Biochemist: A methionine on a helix of the target, an archaeal polyribonucleotide nucleotidyltransferase, lies amid the site that this 79-residue minibinder is modelled to cover.

The target is: MYVKIPHDRIGAVIGPKGSVKQLIEERSTATLDIDSKSGTVQVLAPDDPVRAMQAMEVVKAIGRGFSPERAIVLFDDDFLVLEVINIAANTPKELKRIKGRIIGTSGRTREMIETVTHVSVSVYGKTVSVIGYPEQTHVAKTAIEMLIDGAPHSSVYGYVEKKRRELAGKQAAHY

The starting binder is: SDDEEAKAEAKLLFEVLRYLFRKLADPTLSKAAKEKILRTIAKVIYMLAKLNDPEGAEELRRYIAAYKEAKIEVAKMKQ

Predicted complex (target, then binder):
Amino acid sequence: MYVKIPHDRIGAVIGPKGSVKQLIEERSTATLDIDSKSGTVQVLAPDDPVRAMQAMEVVKAIGRGFSPERAIVLFDDDFLVLEVINIAANTPKELKRIKGRIIGTSGRTREMIETVTHVSVSVYGKTVSVIGYPEQTHVAKTAIEMLIDGAPHSSVYGYVEKKRRELAGKQAAHY
Amino acid sequence: SDDEEAKAEAKLLFEVLRYLFRKLADPTLSKAAKEKILRTIAKVIYMLAKLNDPEGAEELRRYIAAYKEAKIEVAKMKQ
């Protein structure tokens, strides 16, 4: 299995003295073969395809801008998902503007989404990526898509807060 | 190139689904172990549904149906 990641994220997958690579290999019982020239990471776990998938998800999350510490939670909880949202922007200027809307002043918009929906959000390159439980990531994805589409921040905050109240009711039932 | 990457990822994820359904068929597994496998199956189905893989769409529909049936059967098991 091969995962291609941005060249400038390869160092994060390897980590200081290979420490991140070693951690991923230990946690997944997979072997990572990293080609820094192509940005390709090969995940080798021929006897356990689930282990290969888990390692691939962590590598993808790091490639989409998550710190290794935030990415490795994908090993710990089978319910966590990684959602990658492409930013459809026609120009670099439009891309920068949209990313600024998602992050917000001093990161305030991203932090609000993370706090209210209990997800982790990474804005990197042409993507916004989310780690969280499926219902929560659905709310976060919708909020992010509203921001990409140009919705006022007040509308996004109202949507997320309304859904937070609905999710709190469902959390008590957990069904 | 992007289509080729999605196709390669879909191939791996279908291999994961086949493996997981084989494990789920083990009659010695506890209800809790089967529920854990079902959660992983649901995650892989979700990942496949997000890929642009029209060639795998029919196969994915079959796994979704199998998942729904397996979820019902495991829910009937005693602890």
């Amino acid at each position: 299995m091969y995962v291609k990641i941005p060249h400038d994220r390869i160092g994060a997958v390897i980590g200081p003295k290979g420490s991140v690579k070693q951690l991923i290999e230990e946690r997944s019982t997979a072997t990572l073969d990293i080609d820094s020239k192509s940005g390709t990471v090969q995940v080798l776990a021929p006897d356990d395809p689930v282990r290969a998938m888990q390692a691939m998800e962590v590598v993808k999350a790091i490639g989409r801008g998550f710190s290794p510490e935030r990415a490795i939670v994908l090993f710990d909880d089978d319910f966590l998902v990684l959602e990658v949202i492409n930013i459809a922007a026609n120009t670099p200027k439009e891309l920068k503007r949209i990313k600024g809307r998602i992050i917000g002043t001093s990161g305030r918009t991203r932090e609000m989404i993370e706090t209210v929906t209990h997800v982790s959000v990474s804005v990197y390159g042409k993507t916004v990526s989310v780690i969280g439980y499926p219902e929560q990531t659905h709310v976060a994805k919708t909020a992010i898509e509203m921001l990409i589409d140009g919705a006022p921040h007040s509308s996004v905050y109202g949507y997320v807060e309304k859904k937070r109240r609905e999710l709190a009711g469902k959390q008590a039932a957990h069904y | 190139s992007d289509d080729e990457e999605a196709k390669a990822e879909a191939k791996l994820l279908f291999e994961v689904l086949r493996y997981l359904f084989r494990k789920l068929a083990d009659p010695t597994l506890s209800k809790a172990a089967k529920e854990k496998i079902l959660r992983t199956i649901a995650k892989v189905i979700y990942m496949l549904a997000k890929l642009n893989d029209p060639e795998g769409a029919e196969e994915l529909r079959r796994y979704i149906a199998a998942y729904k049936e397996a979820k019902i059967e495991v829910a009937k098991m005693k602890q």

Structural biologist: The structures and outcomes we discuss all come from computation, and none has been checked by experiment.

Biochemist: Take L12F with Y46H. On binder helix 1, L12 rests against target M1 and M56; on helix 2, Y46 touches target V81 and hydrogen-bonds to E83. Is this a worse binder than the start?

Structural biologist: No, it is predicted to bind better, and it becomes the baseline. F12 keeps the leucine's partners and adds target A52 and M53, while H46 retains the E83 bond. The larger ring plausibly fills this hydrophobic patch better, though either change could be responsible.

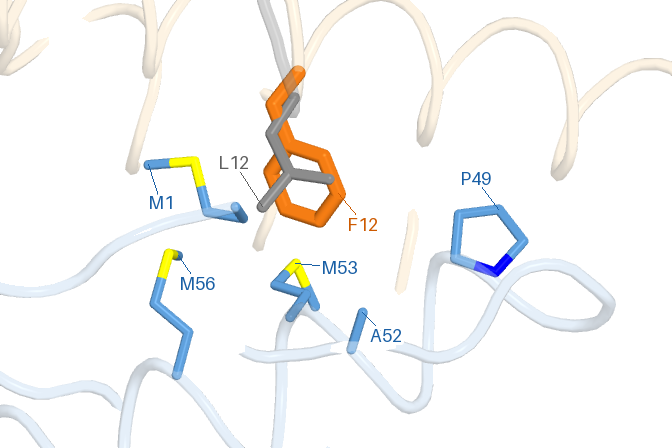
L12F among target M1, A52, M53 and M56, with the old side chain gray, the new one orange and target residues blue. Each close-up shows one of several predicted models, with close polar atoms joined by dashes; the text follows the consensus of the predictions, so the two can differ.

Biochemist: Binder E9 touches target M1 and forms a salt bridge with K60. Binder K43 pairs with target E57 and hydrogen-bonds to the L80 backbone. What affinity change is expected from E9H with K43R?

Structural biologist: A decrease, so the baseline stays. H9 still meets M1 and R43 keeps the backbone bond, but both salt bridges disappear, which probably explains the loss. Conserving a charge does not guarantee conserving its pairing.

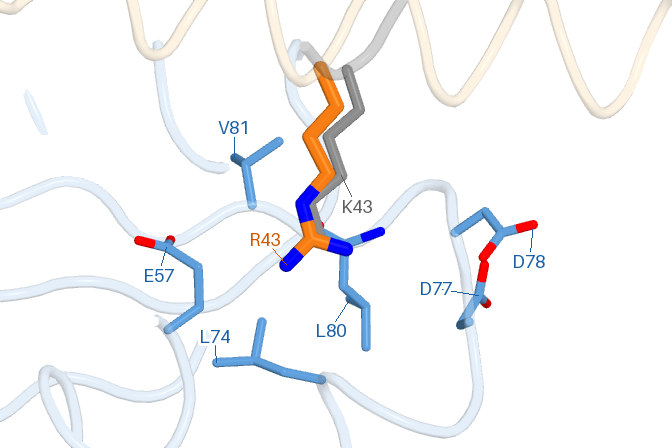
K43R beside target E57, D78 and L80.

Biochemist: E9K replaces that same glutamate, and M47R replaces a helix 2 methionine lying against target M53 and E57. How well does this variant bind?

Structural biologist: Far less well, the predictions say. K9 puts positive charge beside target K60. R47 pairs with target E57 but leaves M53, while binder K43 loses E57 and bonds to the target's D78 backbone. Binder L13 and V16 lose packing too. Repulsion and poorer hydrophobic contact likely both contribute.

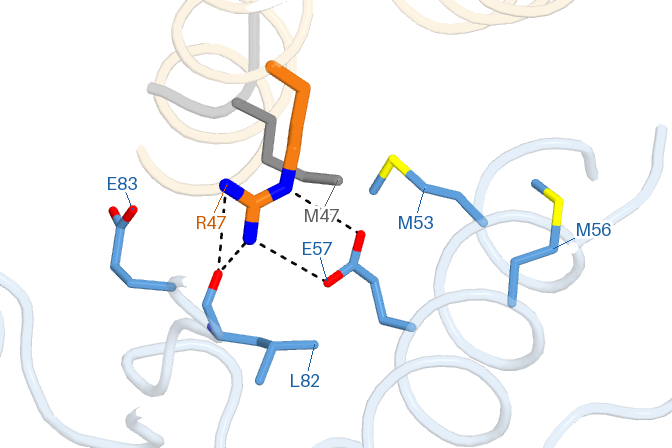
M47R near target M53, M56 and E57.

Biochemist: On helix 2, binder K36 grazes target D78, and binder V44 sits against target M53. Does K36E with V44M leave binding intact?

Structural biologist: No, predicted binding is badly impaired. No reliable bound arrangement emerges, so there are no new contacts to read. Glutamate might repel D78, or the longer methionine might crowd M53, but those are guesses.

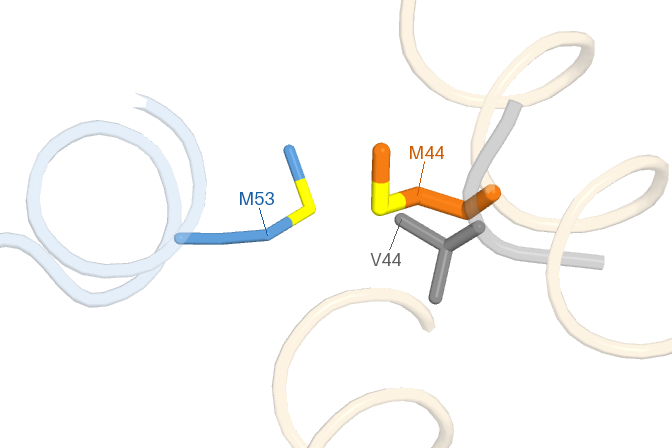
V44M with target M53.

Biochemist: Binder F12 covers target M1, A52, M53 and M56, and a turn along, binder V16 meets target P49 and V50. Does F12S with V16M leave the target more firmly bound than the baseline does?

Structural biologist: No, it is predicted to be held much less firmly, and again the binder cannot be placed with confidence. Small, polar serine would presumably leave the hydrophobic patch uncovered, although the methionine may also fit badly.

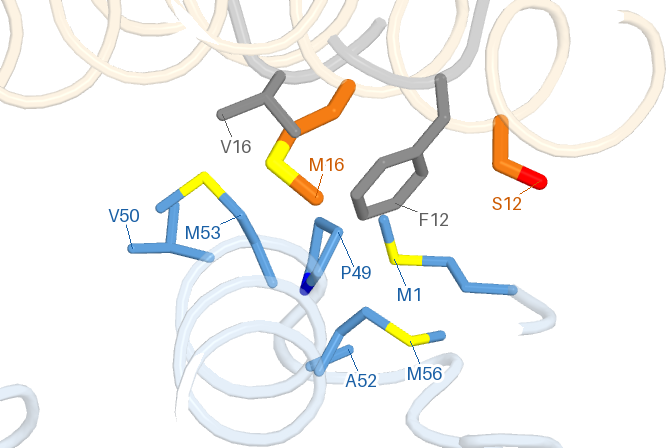
F12S and V16M with target M1, P49, V50, M53 and M56.

Biochemist: Y19, on binder helix 1, lies over target P49 and V50; Y67, on helix 3, has no lasting target contact. Your verdict on Y19L with Y67S: tighter, looser or the same?

Structural biologist: Much looser, as modelled. L19 reaches P49 but not V50, and S67 stays out of the interface. Leucine may lack the ring's reach, though an effect of S67 on the binder's own fold is possible.

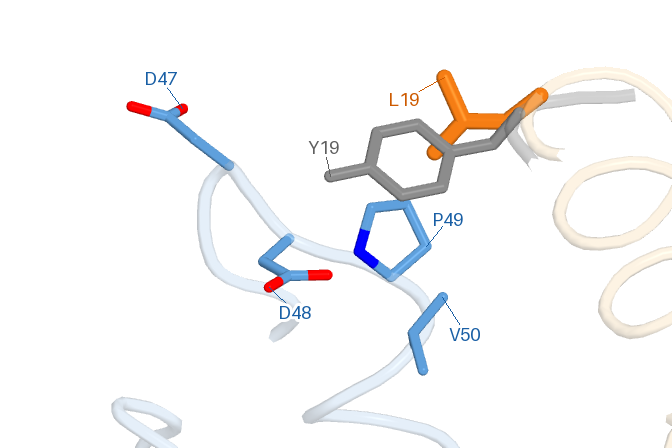
Y19L beside target P49 and V50.

Biochemist: E9M with Y19I replaces the binder's partner for target K60 and its ring over target P49 and V50. Is that a worse binder than the baseline?

Structural biologist: Yes, it is computed to bind far worse. M9 lies against target M1 and M56 without the salt bridge, I19 misses V50, and binder F12 slips off target A52. Again, a branched aliphatic side chain seems a poor substitute for the tyrosine.

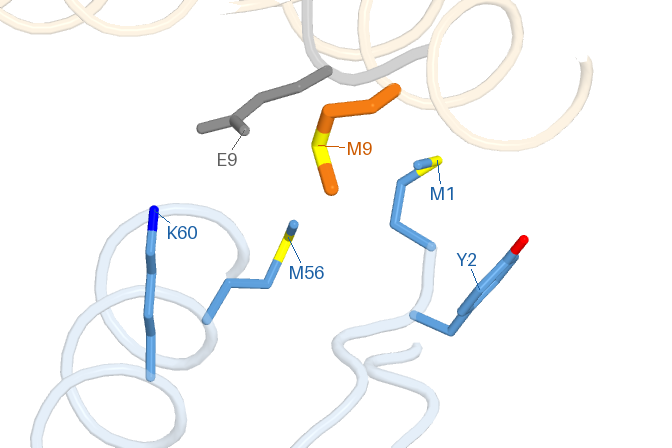
E9M among target M1, M56 and K60.

Biochemist: What should happen to affinity with E9L and R39A? The glutamate pairs with target K60, and the arginine, on binder helix 2, leans on target F79.

Structural biologist: A decrease is expected. A39 still touches F79, and L9 meets target M1 and M56. Leucine cannot pair with K60, and its hydrophobic contact may not repay that loss.

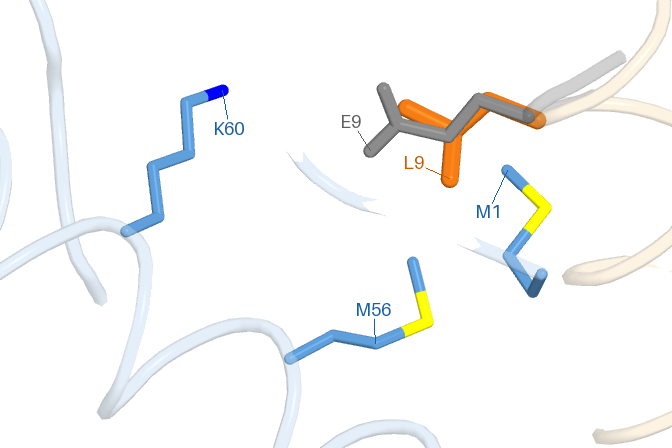
E9L with target M1, M56 and K60.

Biochemist: E9R with R39M alters those same partners of target K60 and F79. How well does the binder hold on then?

Structural biologist: Less well than the baseline, by prediction. R9 pairs with target E57 but sits near the positive K60, and binder K43 loses its own bridge to E57. M39 only brushes F79. The new salt bridge seems merely to displace an existing one.

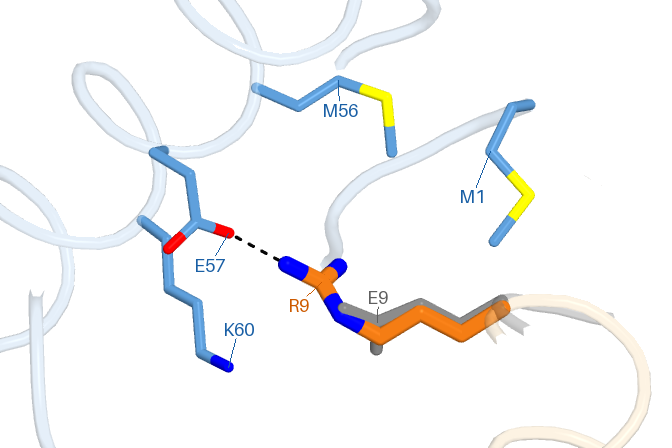
E9R near target E57 and K60.

Biochemist: Does binding survive M47D with Y67I? Binder M47 contacts target M53 and E57, while binder Y67 has no steady partner on the target.

Structural biologist: It is predicted to suffer greatly. The new aspartate gives up M53 and brings negative charge close to E57, while I67 remains uninvolved. Exchanging hydrophobic contact for repulsion is the likely cost.

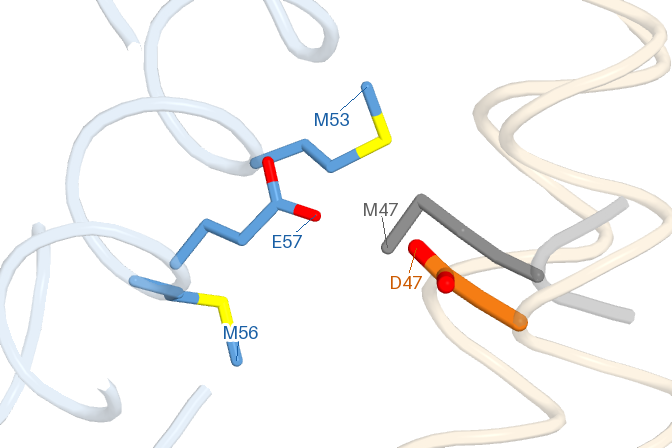
M47D beside target M53, M56 and E57.

Biochemist: M47N replaces that same neighbour of target M53, and K50Y replaces a helix 2 lysine paired with target E83. Is the target held more firmly?

Structural biologist: No, less firmly in the prediction. N47 hydrogen-bonds to target E57 and Y50 to the target's V84 backbone, but the M53 contact and the E83 salt bridge are gone. Arginine, aspartate and asparagine at binder position 47 all lose M53, suggesting that it needs a nonpolar side chain.

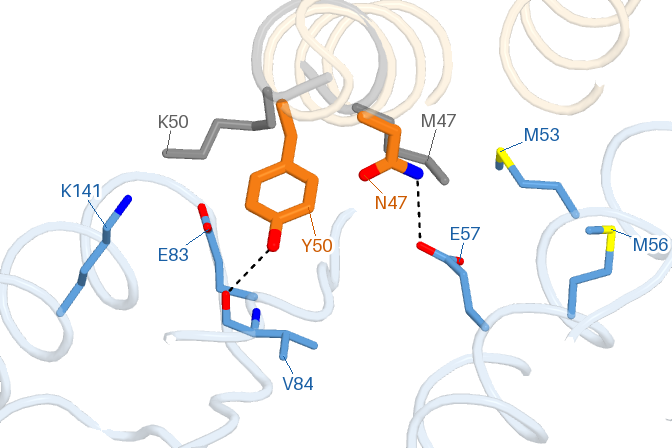
M47N and K50Y with target M53, E57, E83 and V84.

Biochemist: Binder V44 touches target M53, and binder K50 bridges to target E83. With V44A and K50Q, is binding tighter, looser or the same?

Structural biologist: Tighter, as computed, and this becomes the baseline. A44 only skims M53, while Q50 lies along E83 and hydrogen-bonds to the backbone of target L82 and V84. Binder E5, F12 and R39 gain contacts with target K4, P49 and D78 respectively, though binder V16 leaves target V50 and binder M47 leaves target E57. An amide can both donate and accept hydrogen bonds, which may suit this strand, and alanine may let the helices settle. Their contributions cannot be separated.

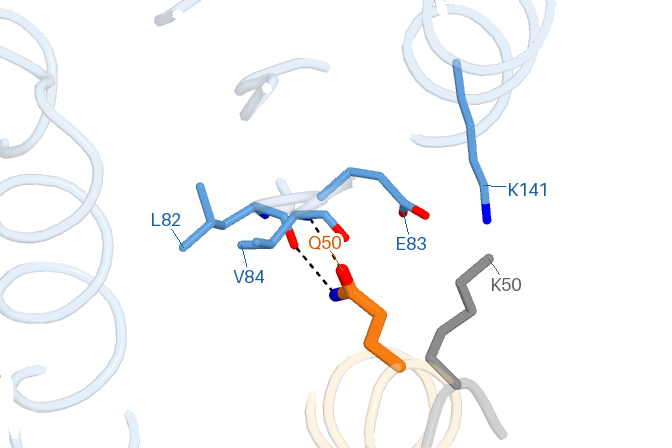
K50Q alongside target L82, E83 and V84.

Biochemist: In this baseline, A8 on binder helix 1 just reaches target M1, while binder E9 touches target M1 and M56 and pairs with K60. Does A8S with E9Q make a worse binder?

Structural biologist: No, predicted binding is about the same, and the baseline stays. Q9 keeps M56 and hydrogen-bonds to K60 and the target's Y2 backbone. S8 meets Y2, and binder E5 adds bonds to target Y2 and K4. A neutral polar partner may satisfy K60, or the added contacts may offset the lost charge.

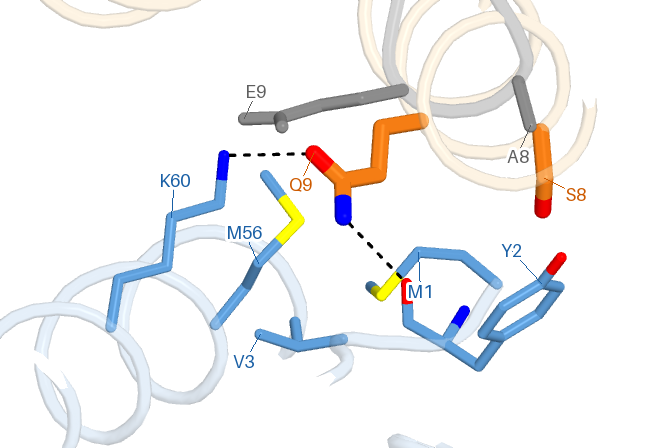
A8S and E9Q near target M1, Y2, M56 and K60.

Biochemist: Binder F12 now spans target M1, P49, A52, M53 and M56, and binder Y19 covers target P49 and V50. What affinity change do you expect from F12L with Y19F?

Structural biologist: A predicted decrease. L12 loses M53. F19 keeps both partners and adds target D48, while binder V16 and H46 gain packing against target V50 and E83. The lost M53 contact is a plausible cause, but the missing tyrosine hydroxyl could matter too.

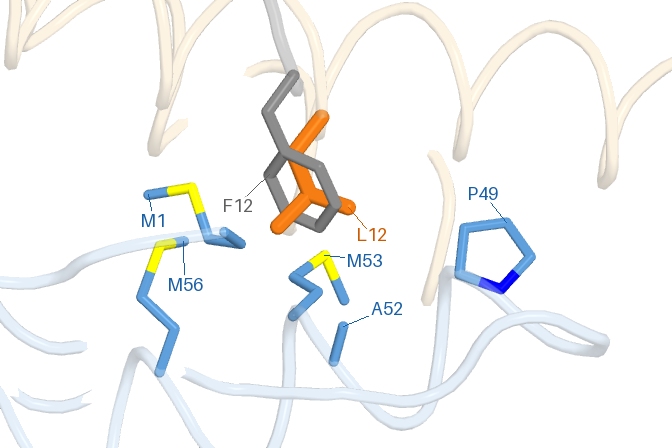
F12L among target M1, P49, A52, M53 and M56.

Biochemist: And how well does it bind after V16L with Y19F? The valine touches target P49 and M53, and the tyrosine P49 and V50.

Structural biologist: Much less well, according to the prediction. L16 adds target V50, but binder F19 and L20 both lose it. Since F19 keeps V50 in the previous variant, the bulkier leucine may be pushing its neighbours away.

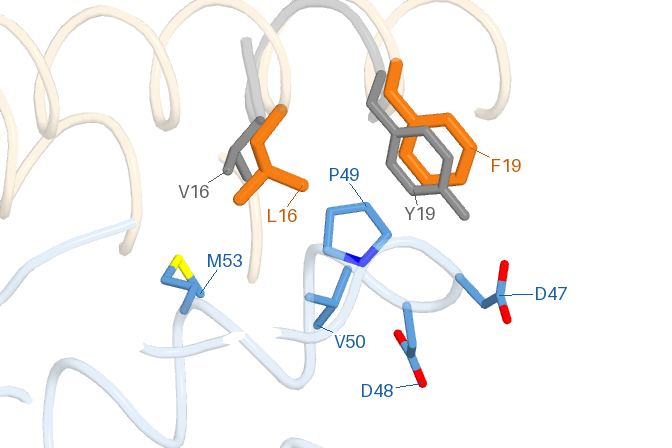
V16L and Y19F with target P49, V50 and M53.

Biochemist: Which design comes out best overall?

Structural biologist: The one carrying L12F, V44A, Y46H and K50Q, predicted to bind far better than the start, with a confidently modelled interface.

Its sequence is: SDDEEAKAEAKFLFEVLRYLFRKLADPTLSKAAKEKILRTIAKAIHMLAQLNDPEGAEELRRYIAAYKEAKIEVAKMKQ

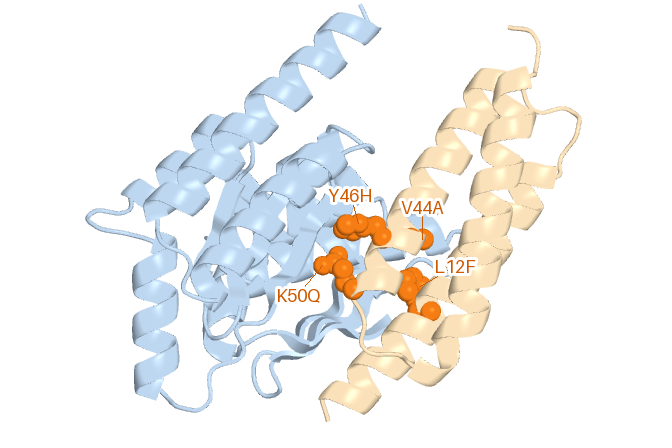
The final complex, with the target pale blue, the binder pale orange and side chains that differ from the start as orange spheres.

Biochemist: So what does this target want from a binder?

Structural biologist: The changes come in pairs, so individual preferences are inferences. The predictions favor hydrophobic cover around target M53, P49 and V50: on the binder, phenylalanine at 12, compact valine at 16, tyrosine at 19 and methionine at 47, supported by L13 and L20, with a small residue at 44.

Around that core they favor matched polar groups: glutamate or perhaps glutamine at 9 for target K60, lysine at 43 for target E57, and histidine at 46 and glutamine at 50 for the target strand from V81 to V84. They disfavor positive or nonpolar residues at 9, polar or charged ones at 47, losing the rings at 12 and 19, and extra bulk at 16 or 44.